# Antibody Fv variants against Rheinheimera NrdH-redoxin

The target was NrdH-redoxin from Rheinheimera.

Target sequence: MSATPLVLYSTWGCHLCEEAQSLLTQQQLSFTVLDIVDDPVAFAKFRTSIPVLGAGFQYLYWPFDQESLRDFINEHSLQGK

Starting Fv, with heavy chain (HC) and light chain (LC) each numbered sequentially: VH: EVQLVESGGGLVQPGGSLRLSCAASGFTDSSPREHWVRQAPGKGLEWVASIAADGSKTSYADSVKGRFTISADTSKNTAYLQMNSLRAEDTAVYYCARRRRTDDPYALFTFHYWGQGTLVTVSS VL: DIQMTQSPSSLSASVGDRVTITCRASQSDDGFFAWYQQKPGKAPKLLIYSASKLQSGVPSRFSGSRSGTDFTLTISSLQPEDFATYYCQQSYGRIITFGQGTKVEIK

All structures and binding effects were predicted from modelled interfaces, not measured.

(1) Changing HC arginine 101 to histidine, in CDR-H3, left predicted binding essentially unchanged. Both side chains lay against target Trp12, Gly13 and His15. The salt bridge to target Glu18 became a hydrogen bond, and HC Asp29 lost contact with Trp12. The starting design remained the parent.

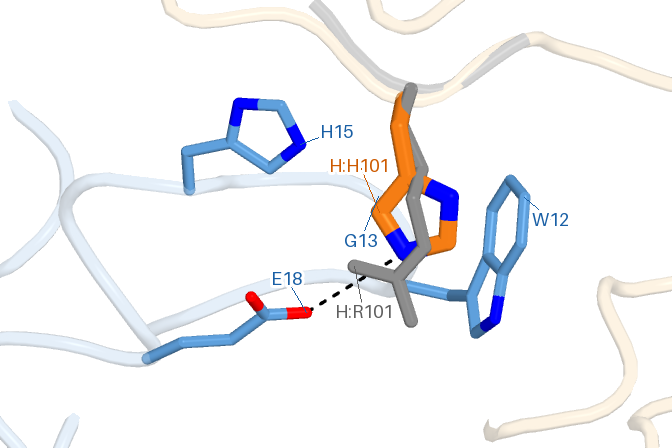
HC arginine 101 (gray) to histidine (orange), with target Trp12, Gly13, His15 and Glu18 (blue). Each close-up shows one of several predicted models, with close polar atoms joined by dashes; only those that persist from model to model count as bonds in the text.

(2) Where HC arginine 101 was changed to serine and HC tyrosine 106 to alanine, predicted affinity was preserved. Ser101 still touched target Gly13 and His15 but reached neither Trp12 nor Glu18. Ala106 gave up the contact with target Thr48, and HC Asp29 again left Trp12. These contacts appeared dispensable, and the parent was retained.

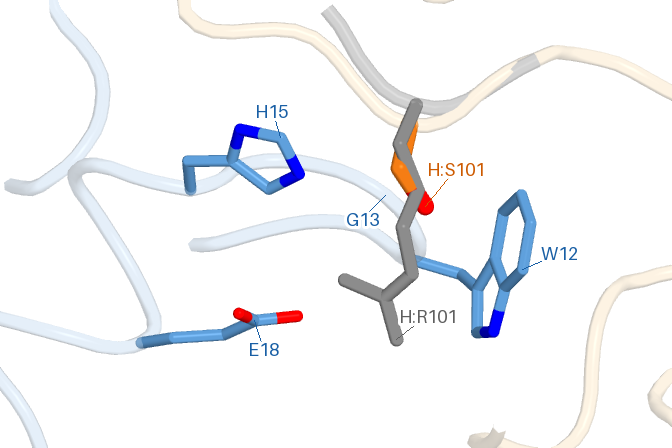
HC arginine 101 to serine, with target Trp12, Gly13, His15 and Glu18.

(3) Relative to the parent, HC phenylalanine 27 to tryptophan, in CDR-H1, seemed to favor complex formation in the model. Phe27 had made no stable target contact, whereas Trp27 rested against target Trp12, probably because the larger indole could reach that ring. HC Ser30 gained a hydrogen bond to Trp12 as HC Asp29 lost contact with it. This candidate became the parent.

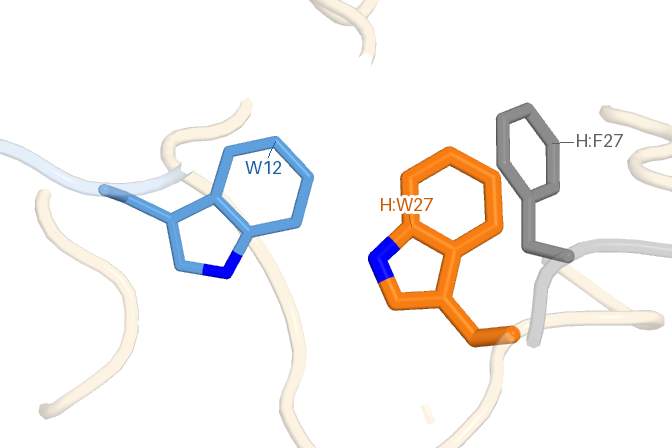
HC phenylalanine 27 to tryptophan, with target Trp12.

(4) For the binder carrying HC threonine 102 to lysine, predicted association was strongly disfavored. Thr102, in CDR-H3, had formed backbone hydrogen bonds with the backbone of target Gly13 and His15, but the candidate could not be placed reliably on the target. Lysine has the same backbone groups, so its longer side chain may have crowded the site or reshaped the loop. The edit was discarded.

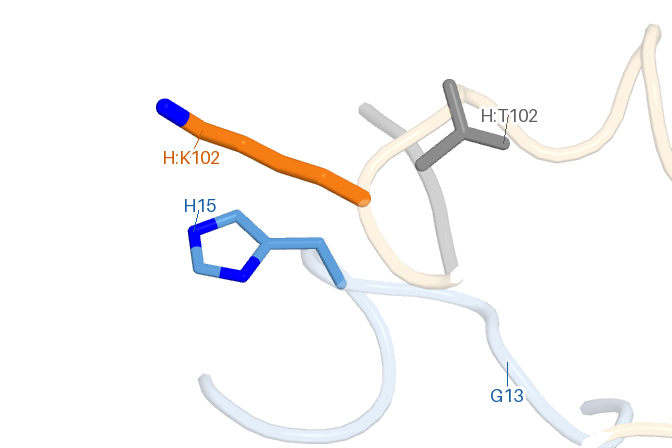
HC threonine 102 to lysine, with target Gly13 and His15.

(5) For predicted binding, HC leucine 108 to tyrosine together with LC arginine 94 to serine was inconsequential. Tyr108 kept the leucine's contacts with target Thr11, Gly13 and Cys14 and extended to Ile50. In CDR-L3, Ser94 replaced packing against target Val37 with a hydrogen bond between their backbones. HC Arg99 also gained a hydrogen bond to Thr11. Neither edit was kept.

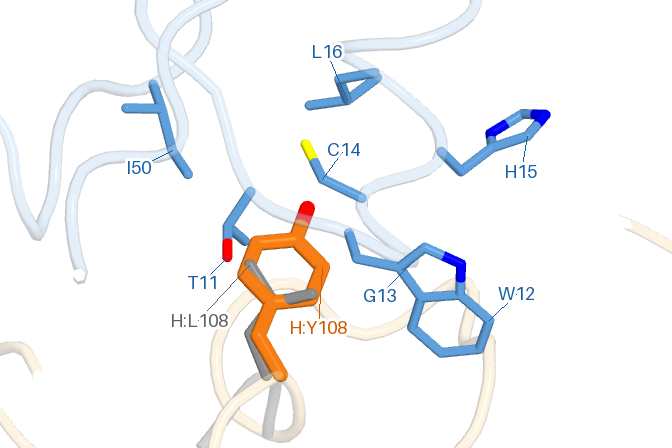
HC leucine 108 to tyrosine, with target Thr11, Trp12, Gly13, Cys14, His15, Leu16 and Ile50.

(6) HC proline 32 to glutamate, combined with LC tyrosine 92 to methionine, weakened predicted binding. Glu32 still touched target Trp12 but put a charge where a rigid, nonpolar residue had been. Met92 lost the tyrosine's contacts with target Phe43 and Arg47. Either edit could have been responsible, and both were dropped.

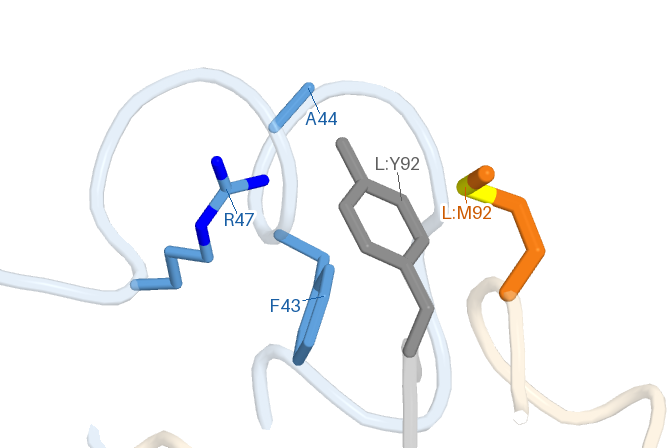
LC tyrosine 92 to methionine, with target Phe43, Ala44 and Arg47.

(7) Where HC arginine 99 was changed to threonine and LC arginine 94 to valine, predicted affinity fell sharply. In the parent, Arg99 had hydrogen-bonded to the backbone of target Trp12, and Arg94 had lain against target Val37. No dependable binding arrangement emerged for the candidate. Threonine was probably too short to replace the Arg99 bond, although the edits were not separated. The parent was retained.

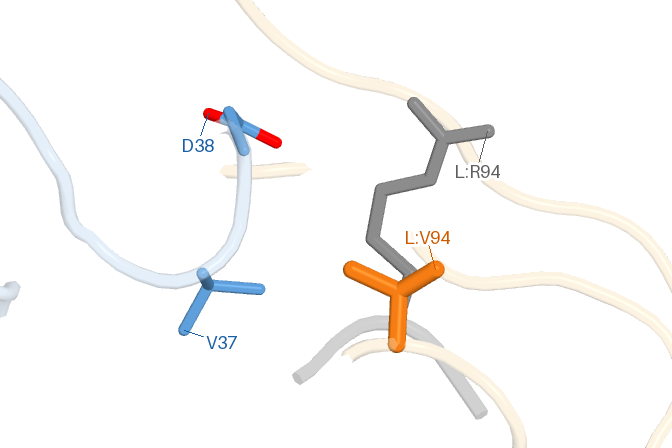
LC arginine 94 to valine, with the variant laid onto the parent's pose beside target Val37 and Asp38.

(8) HC proline 32 to phenylalanine seemed to leave modelled complex formation unaffected. Despite its size, Phe32 only grazed target Trp12, against which the proline had packed. HC Ser30 lost its hydrogen bond to Trp12, while HC Ser31 gained one and HC Asp29 regained contact. LC Arg94 also met target Asp38. These shifts may have offset one another, and the edit was not kept.

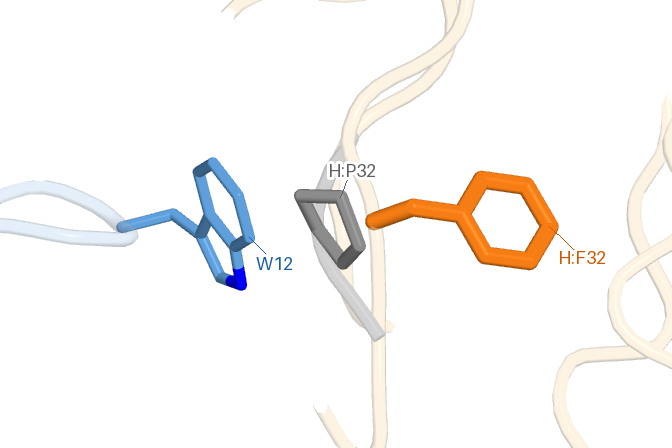
HC proline 32 to phenylalanine, with target Trp12.

(9) For the binder carrying HC arginine 33 to glutamate and LC glycine 93 to threonine, predicted association was disfavored relative to the parent. Arg33 had formed salt bridges with target Asp35 and Asp38 and touched Val37, whereas Glu33 brought a negative charge close to Asp35. Thr93 lost the glycine's marginal contacts with target Val37 and Phe43, and several CDR-H3 contacts shifted. Charge repulsion was the likeliest explanation, though it was not isolated. Both edits were discarded.

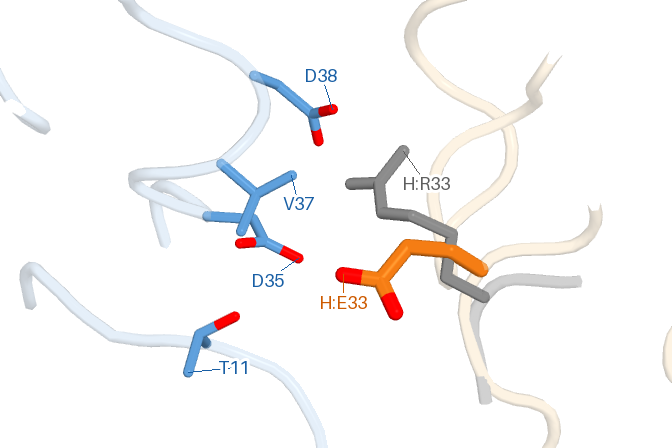
HC arginine 33 to glutamate, with target Thr11, Asp35, Val37 and Asp38.

(10) HC aspartate 103 to phenylalanine was inconsequential for predicted binding. The ring kept the contact with target His15 and added Leu16. New hydrogen bonds joined HC Arg101 to His15 and the backbone of LC Arg94 to that of target Val37. The contacts did not explain the lack of benefit, and the parent was retained.

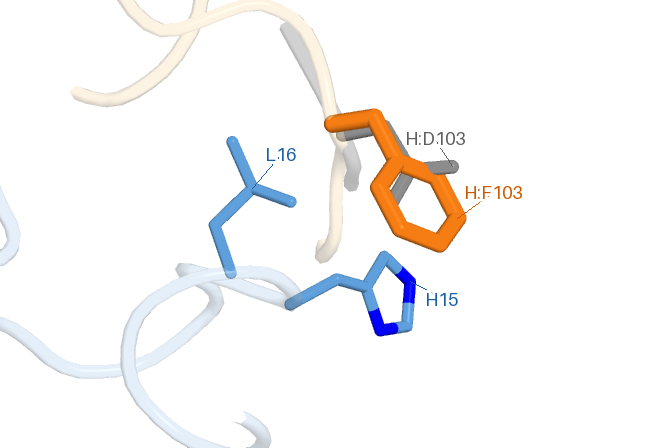
HC aspartate 103 to phenylalanine, with target His15 and Leu16.

(11) HC phenylalanine 109 to tyrosine left predicted binding about the same. Both rings sat against the nonpolar target residues Val37 and Phe43, and the added hydroxyl made no evident hydrogen bond to the target. Small gains at HC Ser30 and LC Arg94 brought no advantage, and the edit was not kept.

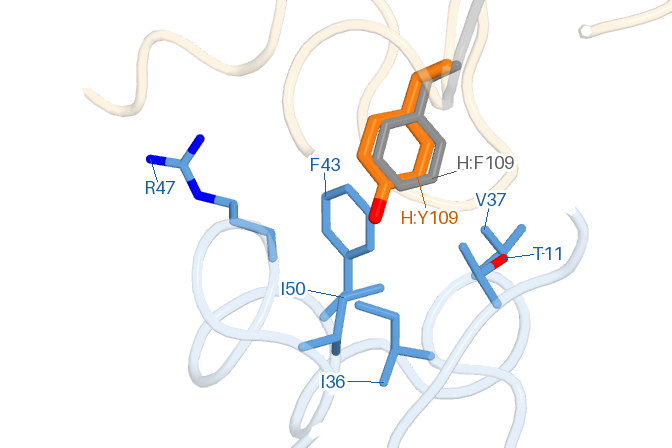
HC phenylalanine 109 to tyrosine, with target Thr11, Ile36, Val37, Phe43, Arg47 and Ile50.

(12) Where LC tyrosine 92 was changed to leucine, predicted affinity was preserved, although Leu92 lost the contacts with target Phe43 and Arg47. Their loss alone was therefore unlikely to explain candidate 6, which pointed tentatively to HC Glu32 or to methionine itself. The parent was retained.

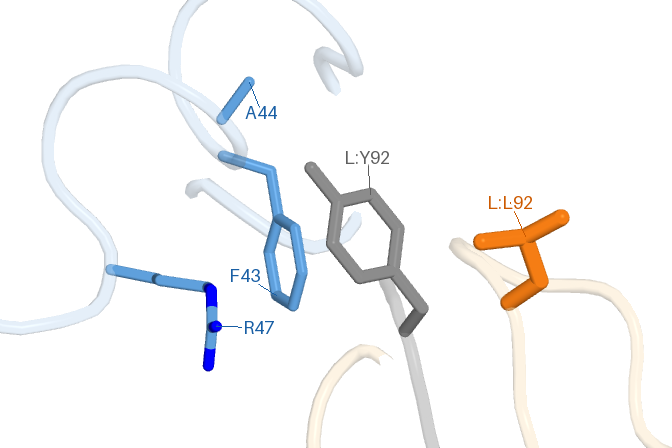
LC tyrosine 92 to leucine, with target Phe43, Ala44 and Arg47.

(13) HC threonine 102 to tryptophan seemed to strongly disfavor complex formation in the model. As with lysine, no reliable placement was found. The similar result for chemically different large residues suggested limited room where the Thr102 backbone met target Gly13 and His15. The edit was discarded.

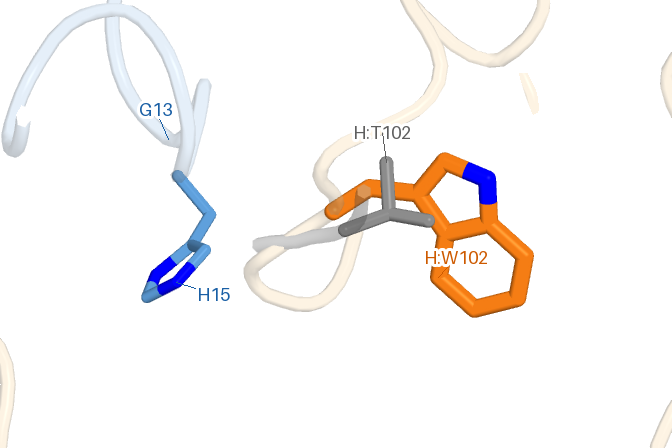
HC threonine 102 to tryptophan, with target Gly13 and His15.

(14) For the binder carrying HC tryptophan 27 to phenylalanine and HC proline 32 to tyrosine, predicted association was less favorable than for the parent. Tyr32 maintained contact with target Trp12, but Phe27 did not, and HC Ser30 lost its hydrogen bond to that residue. LC Arg94 gained contact with target Asp38. The decline was consistent with undoing candidate 3, although Tyr32 may have contributed. Neither edit was kept.

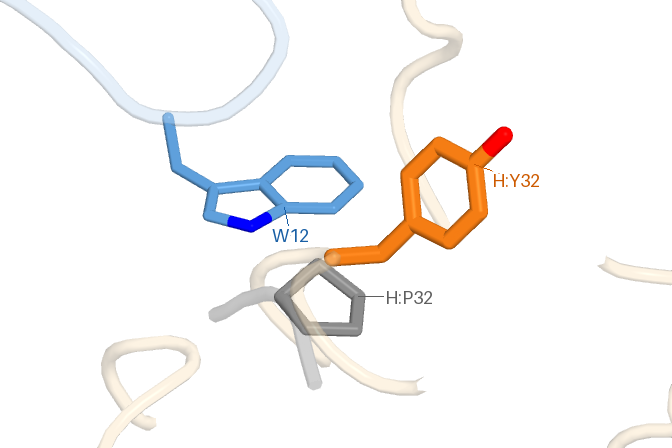
HC proline 32 to tyrosine, with target Trp12.

(15) For predicted binding, HC aspartate 103 to tyrosine together with LC phenylalanine 32 to glutamate was highly beneficial. Asp103 had touched target His15, whereas Tyr103 lay against target Thr11, Cys14 and Ile50 and hydrogen-bonded to the Arg47 backbone. In CDR-L1, Phe32 had contacted target Phe43 and Arg47, while Glu32 only brushed Arg47, although their charges were complementary. HC Pro105 gained packing and a backbone hydrogen bond with Arg47, and HC Leu108 reached Phe43. HC Arg101 and Thr102 lost their contacts with target Gly13, and HC Arg33 left Val37. The tyrosine hydroxyl, absent in candidate 10, may have anchored a repositioned CDR-H3, but neither edit was tested alone. Both were kept.

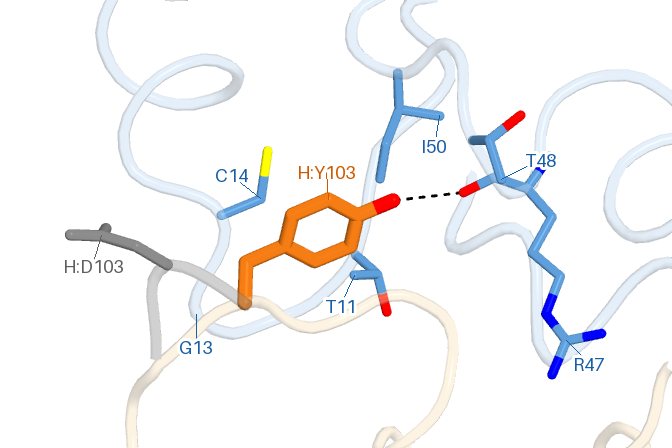
HC aspartate 103 to tyrosine, with the parent laid onto the new pose beside target Thr11, Gly13, Cys14, Arg47, Thr48 and Ile50.

Candidate 15 was the best design overall, carrying HC Trp27, HC Tyr103 and LC Glu32. Its predicted binding was far better than that of the starting Fv, and its interface was modelled with moderate confidence.

Final sequence: VH: EVQLVESGGGLVQPGGSLRLSCAASGWTDSSPREHWVRQAPGKGLEWVASIAADGSKTSYADSVKGRFTISADTSKNTAYLQMNSLRAEDTAVYYCARRRRTYDPYALFTFHYWGQGTLVTVSS VL: DIQMTQSPSSLSASVGDRVTITCRASQSDDGEFAWYQQKPGKAPKLLIYSASKLQSGVPSRFSGSRSGTDFTLTISSLQPEDFATYYCQQSYGRIITFGQGTKVEIK

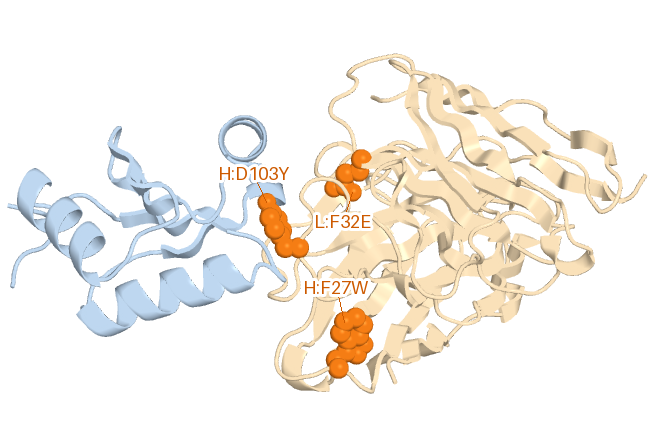
The final complex, with the target in pale blue, the binder in pale orange and side chains differing from the start as orange spheres.

Overall, the predictions favored enclosing target Trp12 with a large aromatic at HC 27, supported by HC Pro32, Arg99 and hydrogen bonds from Ser30 and Ser31. They favored a positive side chain at HC 33 facing target Asp35 and Asp38, and hydrophobic residues at HC 108 and 109 over target Val37 and Phe43. Tyrosine at HC 103, paired with LC Glu32, suited the surface formed by target Thr11, Cys14, Ile50 and Arg47, with LC Asp30 supplying a salt bridge to Arg47. HC 101, HC 106 and LC 92 tolerated some smaller residues in earlier parents. The predictions argued against large side chains at HC 102 and, less certainly because the edits were paired, against glutamate at HC 32 or 33 and against shortening HC Arg99 and LC Arg94 together.